The target is a carrier domain-containing protein from Streptomyces.

Target sequence: MSDASPTEKDSLTLVADIWCEVLELPEVGEDDNFFDLGGQSLLLQSVQAAIARRTGRHVELIDLFDHPTVRALARHLDSGSTPRPAARRRSTAGRLGGRRAALGGGTGE

Starting antibody Fv, with VH and VL each numbered sequentially: VH: QVQLVQSGAEVKKTGSSVKVSCKASGYTFDDLWIHWVRQAPGQALEWMGHFNNFNSEIKYNDKFKGRVTLTVDRSMSTAYMELSSLRSEDTAMYYCKTPLRNIEYWGQGTMVTVSS VL: DIVMTQSPDSLAVSLGERATINCKSSQSLYNSNIKKNALTWYQQKPGQPPKLLIYWASKRASGVPDRFSGSGSGTDFTLTISSLQAEDVAVYYCQNQLEPPRTFGQGTKVEIK

The predicted pose of the binder on its target:
């Protein structure tokens, strides 16, 4: 589907509007990074709440963090609006990773 | 599409308080920052503060320190600005507004006249 | 507090001619996060609330005619009306959008000569 669908345009506008409200910016670009614009992880809770208020949809905080541009988040929302289930990764931040793969498999990171 | 409707004009005595309301419609109120700006007759615009509806954080212009209180009633989609210990120099038009955006919405203004 | 100073305080311009309004801030309005100058221009007609004209120093707000343009950076900014119309008679304000308090300039009254 090379033609932009109304849903794709709607999600881009939705995300851009929410970010403008949360960050108090007059506009944002589709490839702007939330954190580069002065966003902080705590403000993602505000983004999550705004998405829920406007669409009734619940987006996990980890999915917001993993999709830090307007375009990336809008595409994530559009994939969740298809018949496919939401990405399973939305619960990975605190729940799975918190079980620590033992040892931190990570190095001081 | 967003509309901000403010309460009517007030005539107050020095030393009293005034509470101006600003009812928002056409937008999700809980996502809306509300800014307050005033303008004394023939004078410049003056930013008073804002209420961040996302987390209830408030910022005041220190010029008004201690005299301005910003609140909201989310169930009524209404923001309030209360100014206490009124002085004659508080005679002004008081505006609420949405944040800076490509389109900005202002209330119609509330004239507050303070006399002794 | 960032002090915003406009010049001139008033000016009279013939219909169809250029009007130029200057705004100077006491410190830079450059926002390094968004890489924009956080300066807005407003138009206010008698008995009305202000209307947004320009944000980020040079970006026209929705519905603002092309004859309005903004320029400048750092501490020095200009609003230009390229061909003054009768409906442009108003007071014009610049505003600091970098940080609270979001101070305004004292205003510039534009009249028809």
């Amino acid at each position: 589907m090379s033609d932009a669908s109304p849903t794709e345009k709607d999600s881009l506008t939705l995300v851009a509007d929410i970010w403008c409200e949360v960050l108090e910016l007059p506009e944002v670009g589709e490839d702007d990074n939330f954190f580069d614009l002065g966003g902080q992880s705590l403000l993602l809770q505000s983004v999550q709440a705004a998405i829920a208020r406007r669409t009734g949809r619940h987006v996990e905080l980890i999915d917001l963090f993993d999709h830090p541009t307007v375009r990336a988040l809008a595409r994530h929302l559009d994939s969740g609006s298809t018949p496919r289930p939401a990405a399973r990764r939305r619960s990975t931040a605190g729940r799975l990773g918190g079980r620590r793969a033992a040892l931190g498999g990570g190095t001081g990171e | 599409q967003v509309q901000l409707v403010q309460s009517g004009a007030e005539v107050k005595k020095t030393g009293s308080s005034v509470k101006v309301s600003c009812k928002a419609s056409g937008y999700t109120f809980d996502d809306l920052w509300i800014h307050w700006v005033r303008q004394a007759p023939g004078q410049a615009l003056e930013w008073m503060g804002h209420f961040n509806n996302f987390n209830s954080e408030i910022k005041y212009n220190d010029k008004f320190k201690g005299r301005v209180t910003l609140t909201v009633d989310r169930s009524m989609s209404t923001a309030y600005m209360e100014l206490s210990s009124l002085r004659s120099e508080d005679t002004a038009m008081y505006y609420c507004k949405t944040p800076l955006r490509n389109i900005e919405y202002w209330g119609q203004g509330t004239m507050v006249t303070v006399s002794s | 507090d960032i002090v915003m100073t406009q010049s001139p305080d008033s000016l009279a311009v013939s219909l169809g001619e250029r009007a130029t309004i200057n705004c100077k801030s006491s410190q830079s309005l450059y926002n390094s996060n968004i890489k924009k100058n956080a300066l807005t221009w407003y138009q206010q007609k008698p008995g009305q609330p202000p209307k947004l004209l320009i944000y980020w120093a040079s970006k026209r707000a929705s519905g603002v005619p092309d004859r309005f343009s903004g320029s400048g950076s750092g501490t020095d900014f200009t609003l230009t009306i390229s061909s003054l119309q009768a409906e442009d008679v108003a007071v014009y304000y610049c505003q600091n959008q970098l940080e609270p308090p979001r101070t305004f300039g004292q205003g510039t009254k534009v009249e028809i000569k």

All structures and binding outcomes here are computed predictions, and none has been measured in an assay.

## Round 1: VH R101F/VL Y55N

VH Arg101, in CDR-H3, forms salt bridges with the target's Asp17 and Glu21, rests against Cys20 and Pro26, and hydrogen-bonds to the Pro26 backbone. (Residues without a VH or VL label are the target's.) VL Tyr55, a framework residue, lies against Pro26 and Glu27 and hydrogen-bonds to the latter.

Replacing them with phenylalanine and asparagine, respectively, is predicted to strongly disfavor binding, so the starting design remains the parent, the best design so far. The model cannot place the variant with any confidence. Losing a positive charge beside two acids is a plausible cause, but either edit could be responsible.

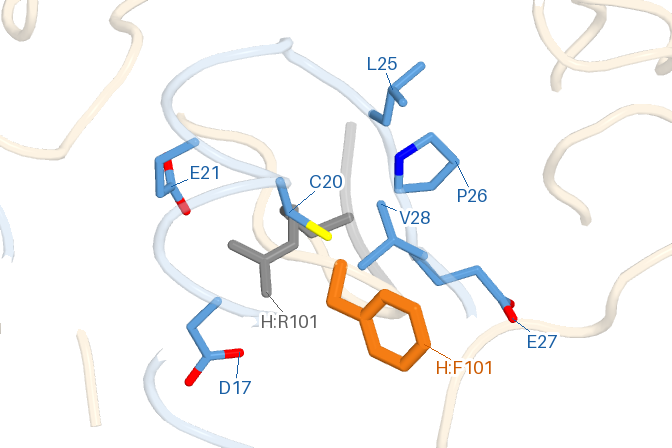
VH R101F laid onto the parent's pose near Asp17, Glu21 and Pro26, with the old side chain gray, the new one orange and target residues blue. These views use one predicted model apiece and draw its polar contacts as dashes; a bond that most other predictions lack is treated as absent in the text.

## Round 2: VH R101K

This edit changes the same arginine alone, keeping the positive charge that pairs with Asp17 and Glu21.

The binder with R101K is a stronger predicted hit and becomes the parent. Lysine keeps the Asp17 salt bridge and the Cys20 contact but lets go of Glu21 and Pro26. VH Leu100 moves from Pro26 to Glu21, and VH Asn102 gains a backbone-to-backbone hydrogen bond with Pro26. The benefit may come from this resettling of CDR-H3.

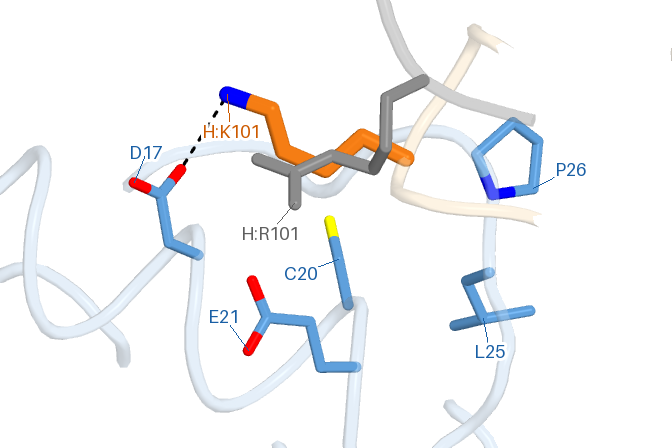
VH R101K beside Asp17, Cys20, Glu21 and Pro26.

## Round 3: VH N102W

VH Asn102, which meets the target only through that backbone bond to Pro26, becomes tryptophan.

Our model suggests that N102W hinders recognition of the target, and it is dropped. The backbone bond survives, the tryptophan adds contact with Pro26 and Glu27, and VH Lys101 also reaches Pro26. These contacts don't explain the setback, though the large ring may be awkward to accommodate.

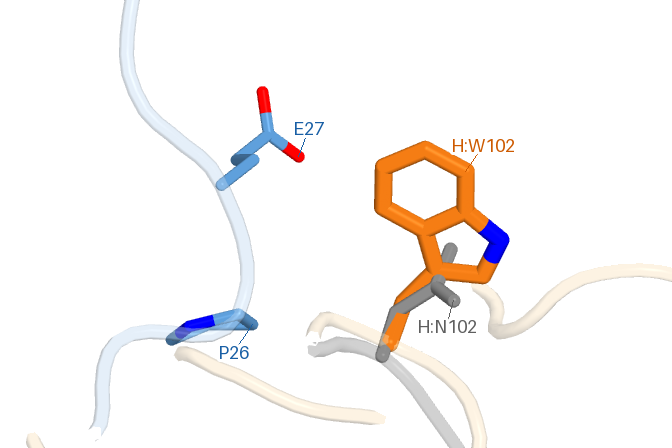
VH N102W next to Pro26 and Glu27.

## Round 4: VH N102D

Here the same asparagine, backbone-bonded to Pro26, becomes aspartate, similar in shape but negatively charged.

This edit is predicted to disfavor binding, and the parent stays. The aspartate only grazes Pro26, and the backbone bond is gone. VH Leu100 returns to Pro26, while VH Lys101 gains a salt bridge with Glu21 but loses its packing against Asp17 and Cys20. An added negative charge probably unsettles the loop on this acidic surface.

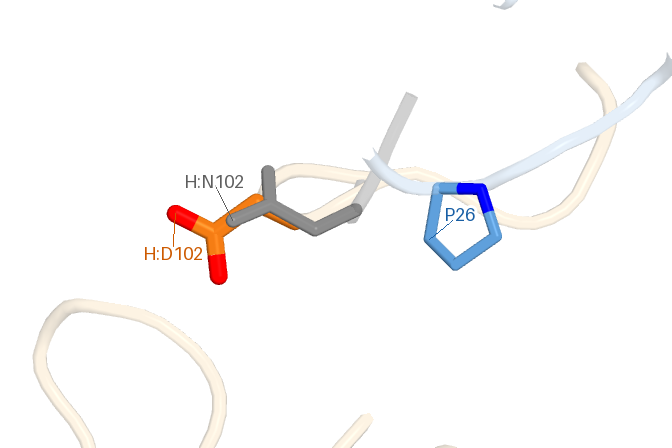
VH N102D beside Pro26.

## Round 5: VL R102K

VL Arg102, in CDR-L3, forms a salt bridge with Glu24 in a target loop. The edit substitutes lysine.

The resulting binder is a comparable predicted hit, and the parent keeps its arginine. Lysine makes the same salt bridge, which suggests that the charge matters more here than the shape of the group carrying it.

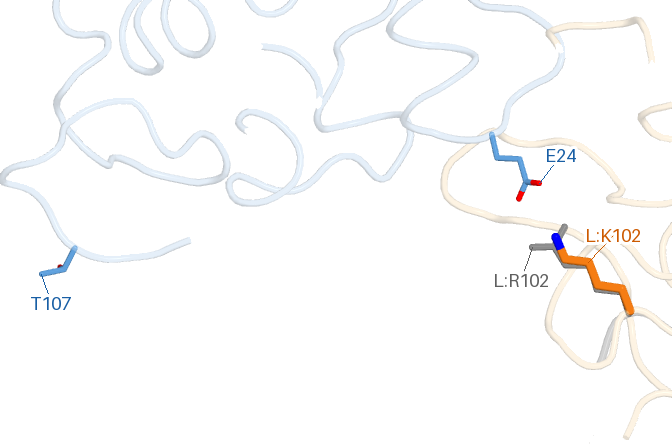
VL R102K with Glu24 and Thr107.

## Round 6: VH W33Y

VH Trp33, in CDR-H1, presses against Glu24 and hydrogen-bonds to the backbone of Glu21. It becomes tyrosine.

The model suggests that W33Y severely hinders recognition, so tryptophan stays. Tyrosine still meets Glu24, but its hydrogen bond goes to the Val22 backbone. VH Asp30 and VH Asp31 gain contacts around Ala50, Arg53 and Arg54, while VH Lys101 loses Asp17 and VH Leu100 loses Glu21. The indole's particular reach and shape seem to keep the neighboring CDR-H3 properly seated.

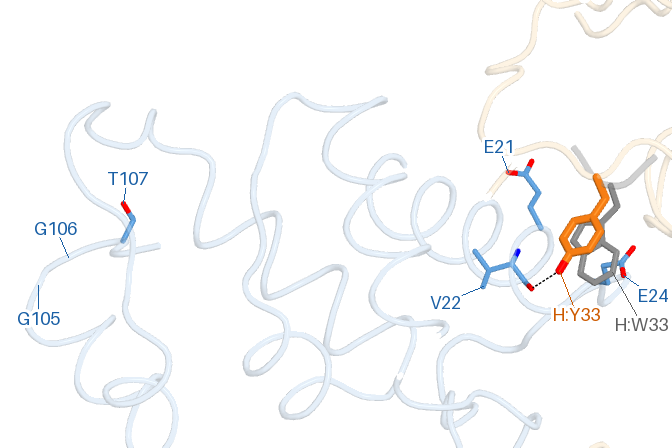
VH W33Y near Glu21, Val22 and Glu24.

## Round 7: VH N102H

Histidine now replaces VH Asn102, the backbone partner of Pro26.

N102H has a neutral predicted influence on binding and is not carried forward. The backbone bond persists, and the other contacts are unchanged. Taken with tryptophan and aspartate, this suggests that the position suits a moderately sized, uncharged side chain.

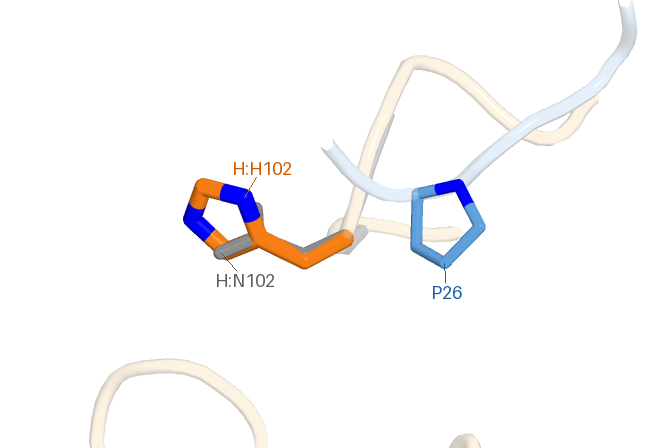
VH N102H beside Pro26.

## Round 8: VH K101R/VL Q97N

VH Lys101, which pairs with Asp17 and touches Cys20, reverts to arginine. VL Gln97, a CDR-L3 residue with no lasting target contact, shortens to asparagine.

This binder is a weaker predicted hit than the parent, and neither edit is kept. Arginine recovers its original contacts, including Glu21 and Pro26. VH Leu100 slides back to Pro26, and VH Asn102 loses its backbone bond. Undoing the round 2 arrangement is the likely cost, although VL Asn97, also away from the target, could contribute indirectly.

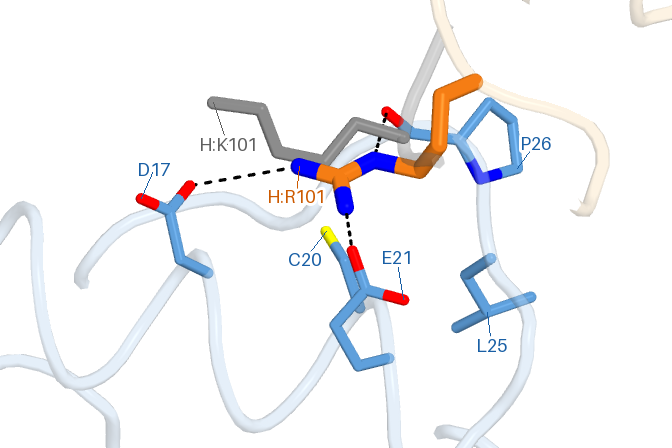
VH K101R among Asp17, Cys20, Glu21 and Pro26.

## Round 9: VH F54N/VL Y55R

VH Phe54, in CDR-H2, nestles against Glu21, Val22 and Ser46, and becomes asparagine. VL Tyr55, which covers Pro26 and bonds to Glu27, becomes arginine.

Our model suggests that the pair greatly hinders recognition, and the parent stands. No reliable binding arrangement emerges. Removing two aromatic rings probably costs too much packing, even with a new positive charge that could suit Glu27, but their separate shares are unknown.

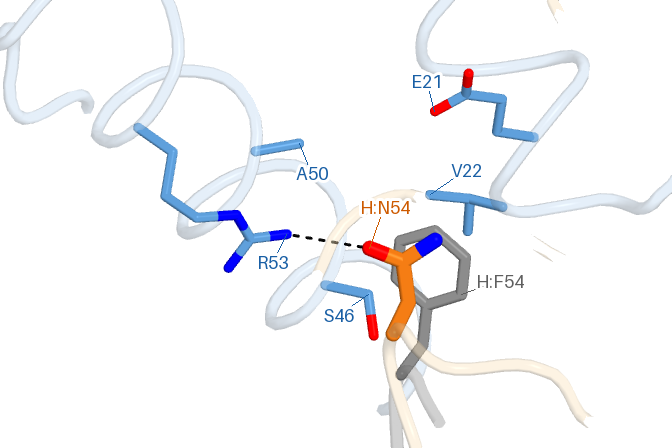
VH F54N with Glu21, Val22 and Ser46.

## Round 10: VH P99K/VL W56R

VH Pro99, in CDR-H3, touches Glu24, and VL Trp56, in CDR-L2, lies over Pro26 and Glu27. They become lysine and arginine, respectively.

Together the edits are predicted to disfavor binding, and both are discarded. VH Lys99 forms a salt bridge with Glu24, while VL Arg56 touches Pro26 and pairs with Glu27 and the C-terminal Glu109. However, the antibody shifts: VL Arg102 loses Glu24, VL Asn33 loses Gly38, and VL Ile34 loses Leu37. The new charges appear to displace existing contacts.

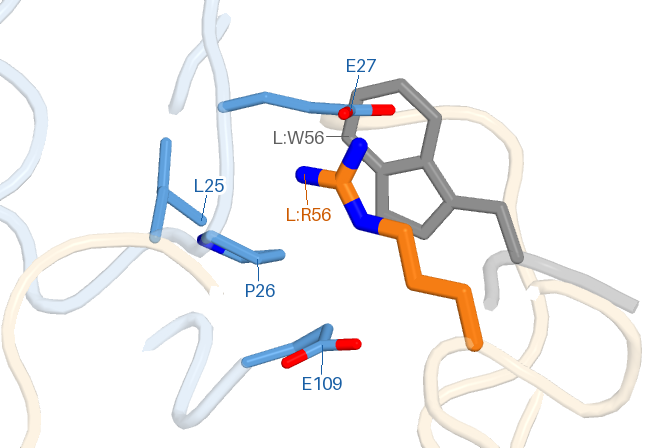
VL W56R near Pro26, Glu27 and Glu109.

## Round 11: VH D30T/VL R102Y

VH Asp30, in CDR-H1, leans on Arg53 and becomes threonine. VL Arg102, the salt-bridge partner of Glu24, becomes tyrosine.

The binder with both edits is a far weaker predicted hit, leaving the parent in place. Threonine only brushes Arg53, and tyrosine offers Glu24 an uncharged hydrogen bond. The pose moves, and VH His35 loses its hydrogen bond to Glu24 while VH Pro99 loses its contact there. A weakened pocket around Glu24 could explain the result, though neither edit is tested alone.

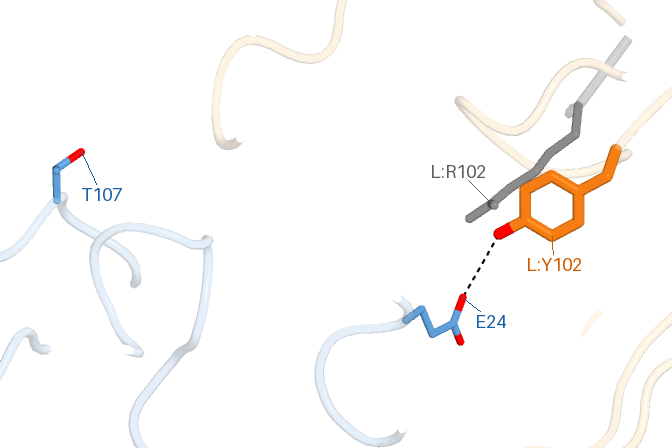
VL R102Y with Glu24 and Thr107.

## Round 12: VL N33F

VL Asn33, in CDR-L1, sits against Gly38 in a target loop. The edit installs phenylalanine.

The model suggests that N33F sharply hinders recognition, and it is set aside. The ring still touches Gly38, but VL Ile34 loses Leu37 and VH Lys101 loses Cys20. Glycine has no side chain, so the antibody approaches the target backbone closely here, and a bulky ring may wedge the surfaces apart.

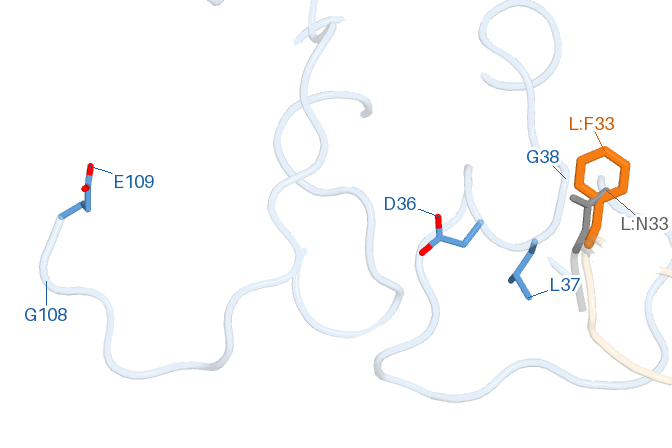
VL N33F beside Asp36, Leu37 and Gly38.

## Round 13: VH F54L

VH Phe54, spanning Glu21, Val22 and Ser46, becomes the smaller but still hydrophobic leucine.

F54L is predicted to disfavor binding, so phenylalanine remains. Leucine reaches Glu21 and Val22 but falls short of Ser46. VH Tyr27 and VH Leu100 also stop packing against Glu21. Hydrophobicity alone seems insufficient, and the broad ring probably fills the space between the target's helices better.

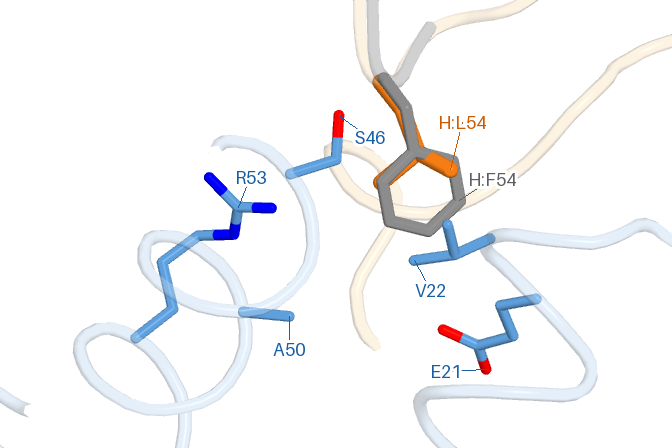
VH F54L near Glu21, Val22 and Ser46.

## Round 14: VH K101M

VH Lys101, which touches Cys20 and forms a salt bridge with Asp17, becomes methionine, similar in length but uncharged.

This binder is a much weaker predicted hit and is not kept. The model finds no dependable pose for it. With only one residue changed, this is the clearest sign that the position needs a positive charge, presumably for Asp17.

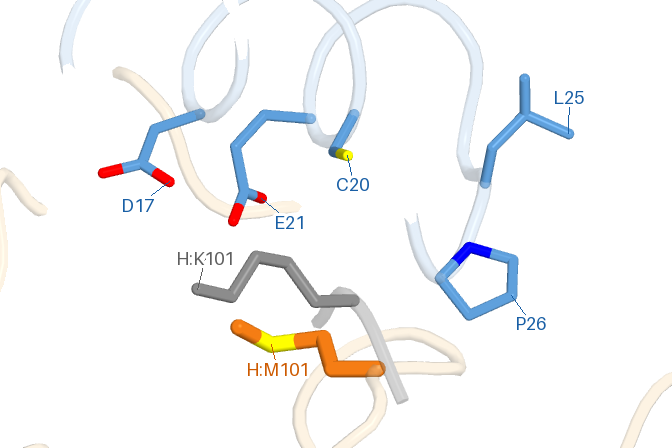
VH K101M with Asp17, Cys20 and Glu21.

## Round 15: VH W33R

Arginine replaces VH Trp33, which packs against Glu24 and bonds to the Glu21 backbone.

Our model suggests that W33R hinders recognition, and the parent is retained. Arginine reproduces both contacts, yet the antibody shifts and VH His35 and VH Pro99 lose theirs with Glu24. Keeping the Glu21 bond may explain why arginine costs less than tyrosine, but a flexible chain apparently supports the pocket less well than a rigid indole.

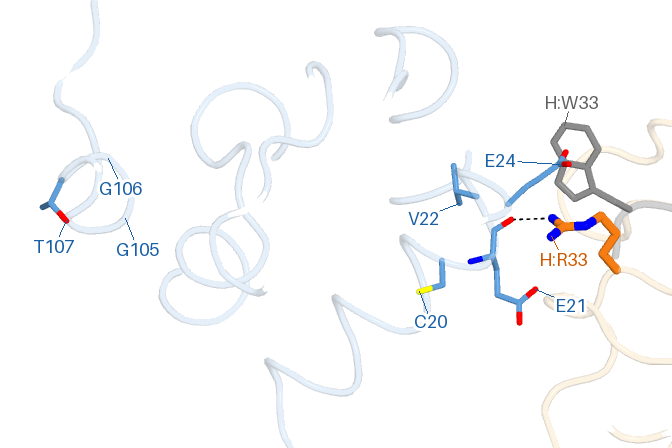
VH W33R beside Glu21, Val22 and Glu24.

## Round 16: VH D30S/F54Y

VH Asp30, against Arg53, becomes serine. VH Phe54, against Glu21, Val22 and Ser46, gains a hydroxyl as tyrosine.

The combination is predicted to strongly disfavor binding and is dropped. Serine still meets Arg53, but tyrosine trades Val22 and Ser46 for Ala50. In the altered pose, VH Asp31 loses its Arg53 salt bridge, VH Trp33 loses its Glu21 bond, and VH Arg74 comes close to the like-charged Arg53. The hydroxyl may fit poorly, the lost acid may matter, or both.

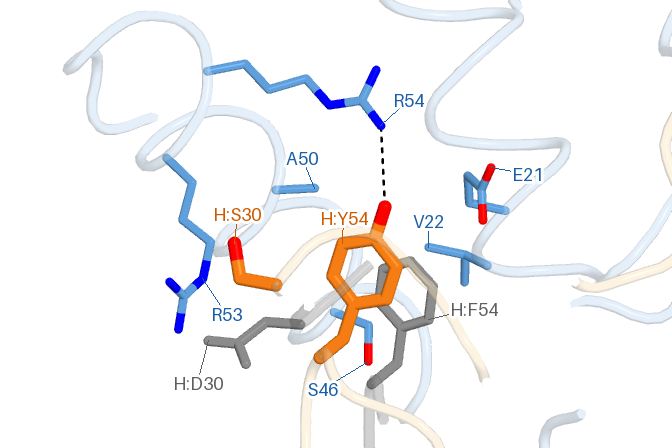
VH F54Y and VH D30S near Glu21, Val22, Ser46, Ala50 and Arg53.

## Round 17: VH P99S/K101R

VH Pro99, which touches Glu24, becomes serine. VH Lys101, which meets Asp17 and Cys20, returns to arginine.

The binder with P99S/K101R is a stronger predicted hit and becomes the parent. Serine makes no consistent target contact. Arginine pairs with Asp17 and lies along Ala16 and Cys20, without its former links to Glu21 and Pro26. Unlike in round 8, VH Leu100 stays on Glu21 and VH Asn102 keeps its backbone bond. Removing proline's rigid ring may let the loop hold this arrangement while accommodating arginine.

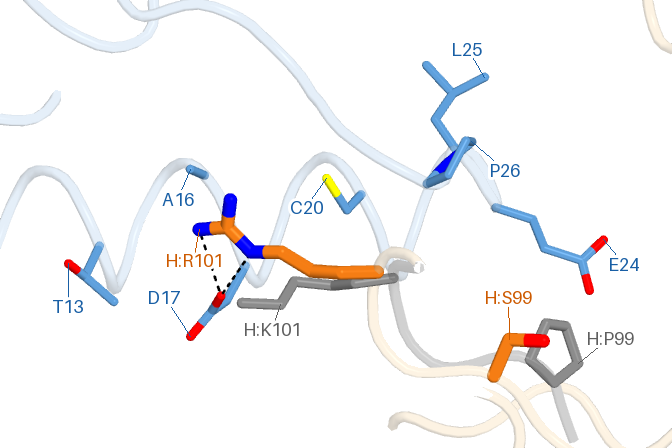
VH K101R and VH P99S with Ala16, Asp17, Cys20, Glu24 and Pro26.

## Round 18: VL N33Q/W56H

VL Asn33, against Gly38, lengthens to glutamine. VL Trp56, over Pro26 and Glu27, shrinks to histidine.

The model suggests that these edits hinder recognition, so neither is kept. The antibody shifts, glutamine only skims Asp36 and Gly38, and histidine keeps Pro26 but loses Glu27. A poorer fit at either position could be the cause.

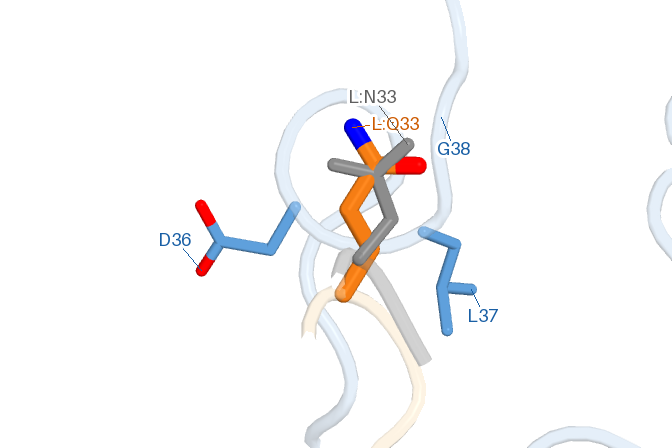
VL N33Q beside Asp36, Leu37 and Gly38.

## What this target wants

The best design is the one from round 17: VH: QVQLVQSGAEVKKTGSSVKVSCKASGYTFDDLWIHWVRQAPGQALEWMGHFNNFNSEIKYNDKFKGRVTLTVDRSMSTAYMELSSLRSEDTAMYYCKTSLRNIEYWGQGTMVTVSS VL: DIVMTQSPDSLAVSLGERATINCKSSQSLYNSNIKKNALTWYQQKPGQPPKLLIYWASKRASGVPDRFSGSGSGTDFTLTISSLQAEDVAVYYCQNQLEPPRTFGQGTKVEIK

Its interface is modelled with confidence, and it is predicted to bind far better than the starting design. Because VH position 101 has returned to arginine, the only net edit is VH P99S. That comparison isolates the serine, which probably helps by reshaping CDR-H3, since it has no steady contact of its own.

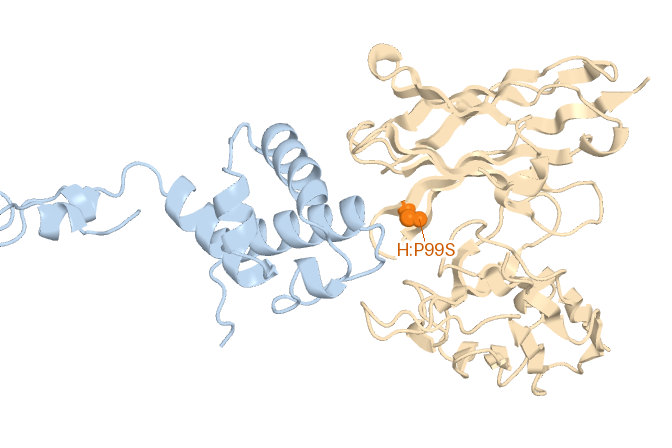
The final complex, with the target pale blue, the binder pale orange and the side chain that differs from the start shown as orange spheres.

The predictions favor positive charges facing the target's acids: arginine or lysine at VH 101 for Asp17, and at VL 102 for Glu24, which also hydrogen-bonds to VH His35. They favor serine at VH 99 alongside VH Arg101, with VH Leu100 on Glu21 and asparagine or histidine at VH 102 making a backbone bond to Pro26.

They also favor keeping VH Trp33 at Glu21 and Glu24, VH Phe54 between the helices, and a small VL Asn33 against Gly38. VL Tyr55 and VL Trp56 over Pro26 and Glu27, and VH Asp30 by Arg53, look worth keeping too, although they change only in paired edits. The best design also retains untested contacts: VH Tyr27 with Glu21 and Arg54, VH Asp31 with Arg53 and Arg54, VL Ile34 with Leu25 and Leu37, and VL Lys59 with Glu27.

The predictions argue against an uncharged VH 101, an acid or a bulky ring at VH 102, a large side chain against Gly38, and new salt bridges that come at the cost of the existing fit.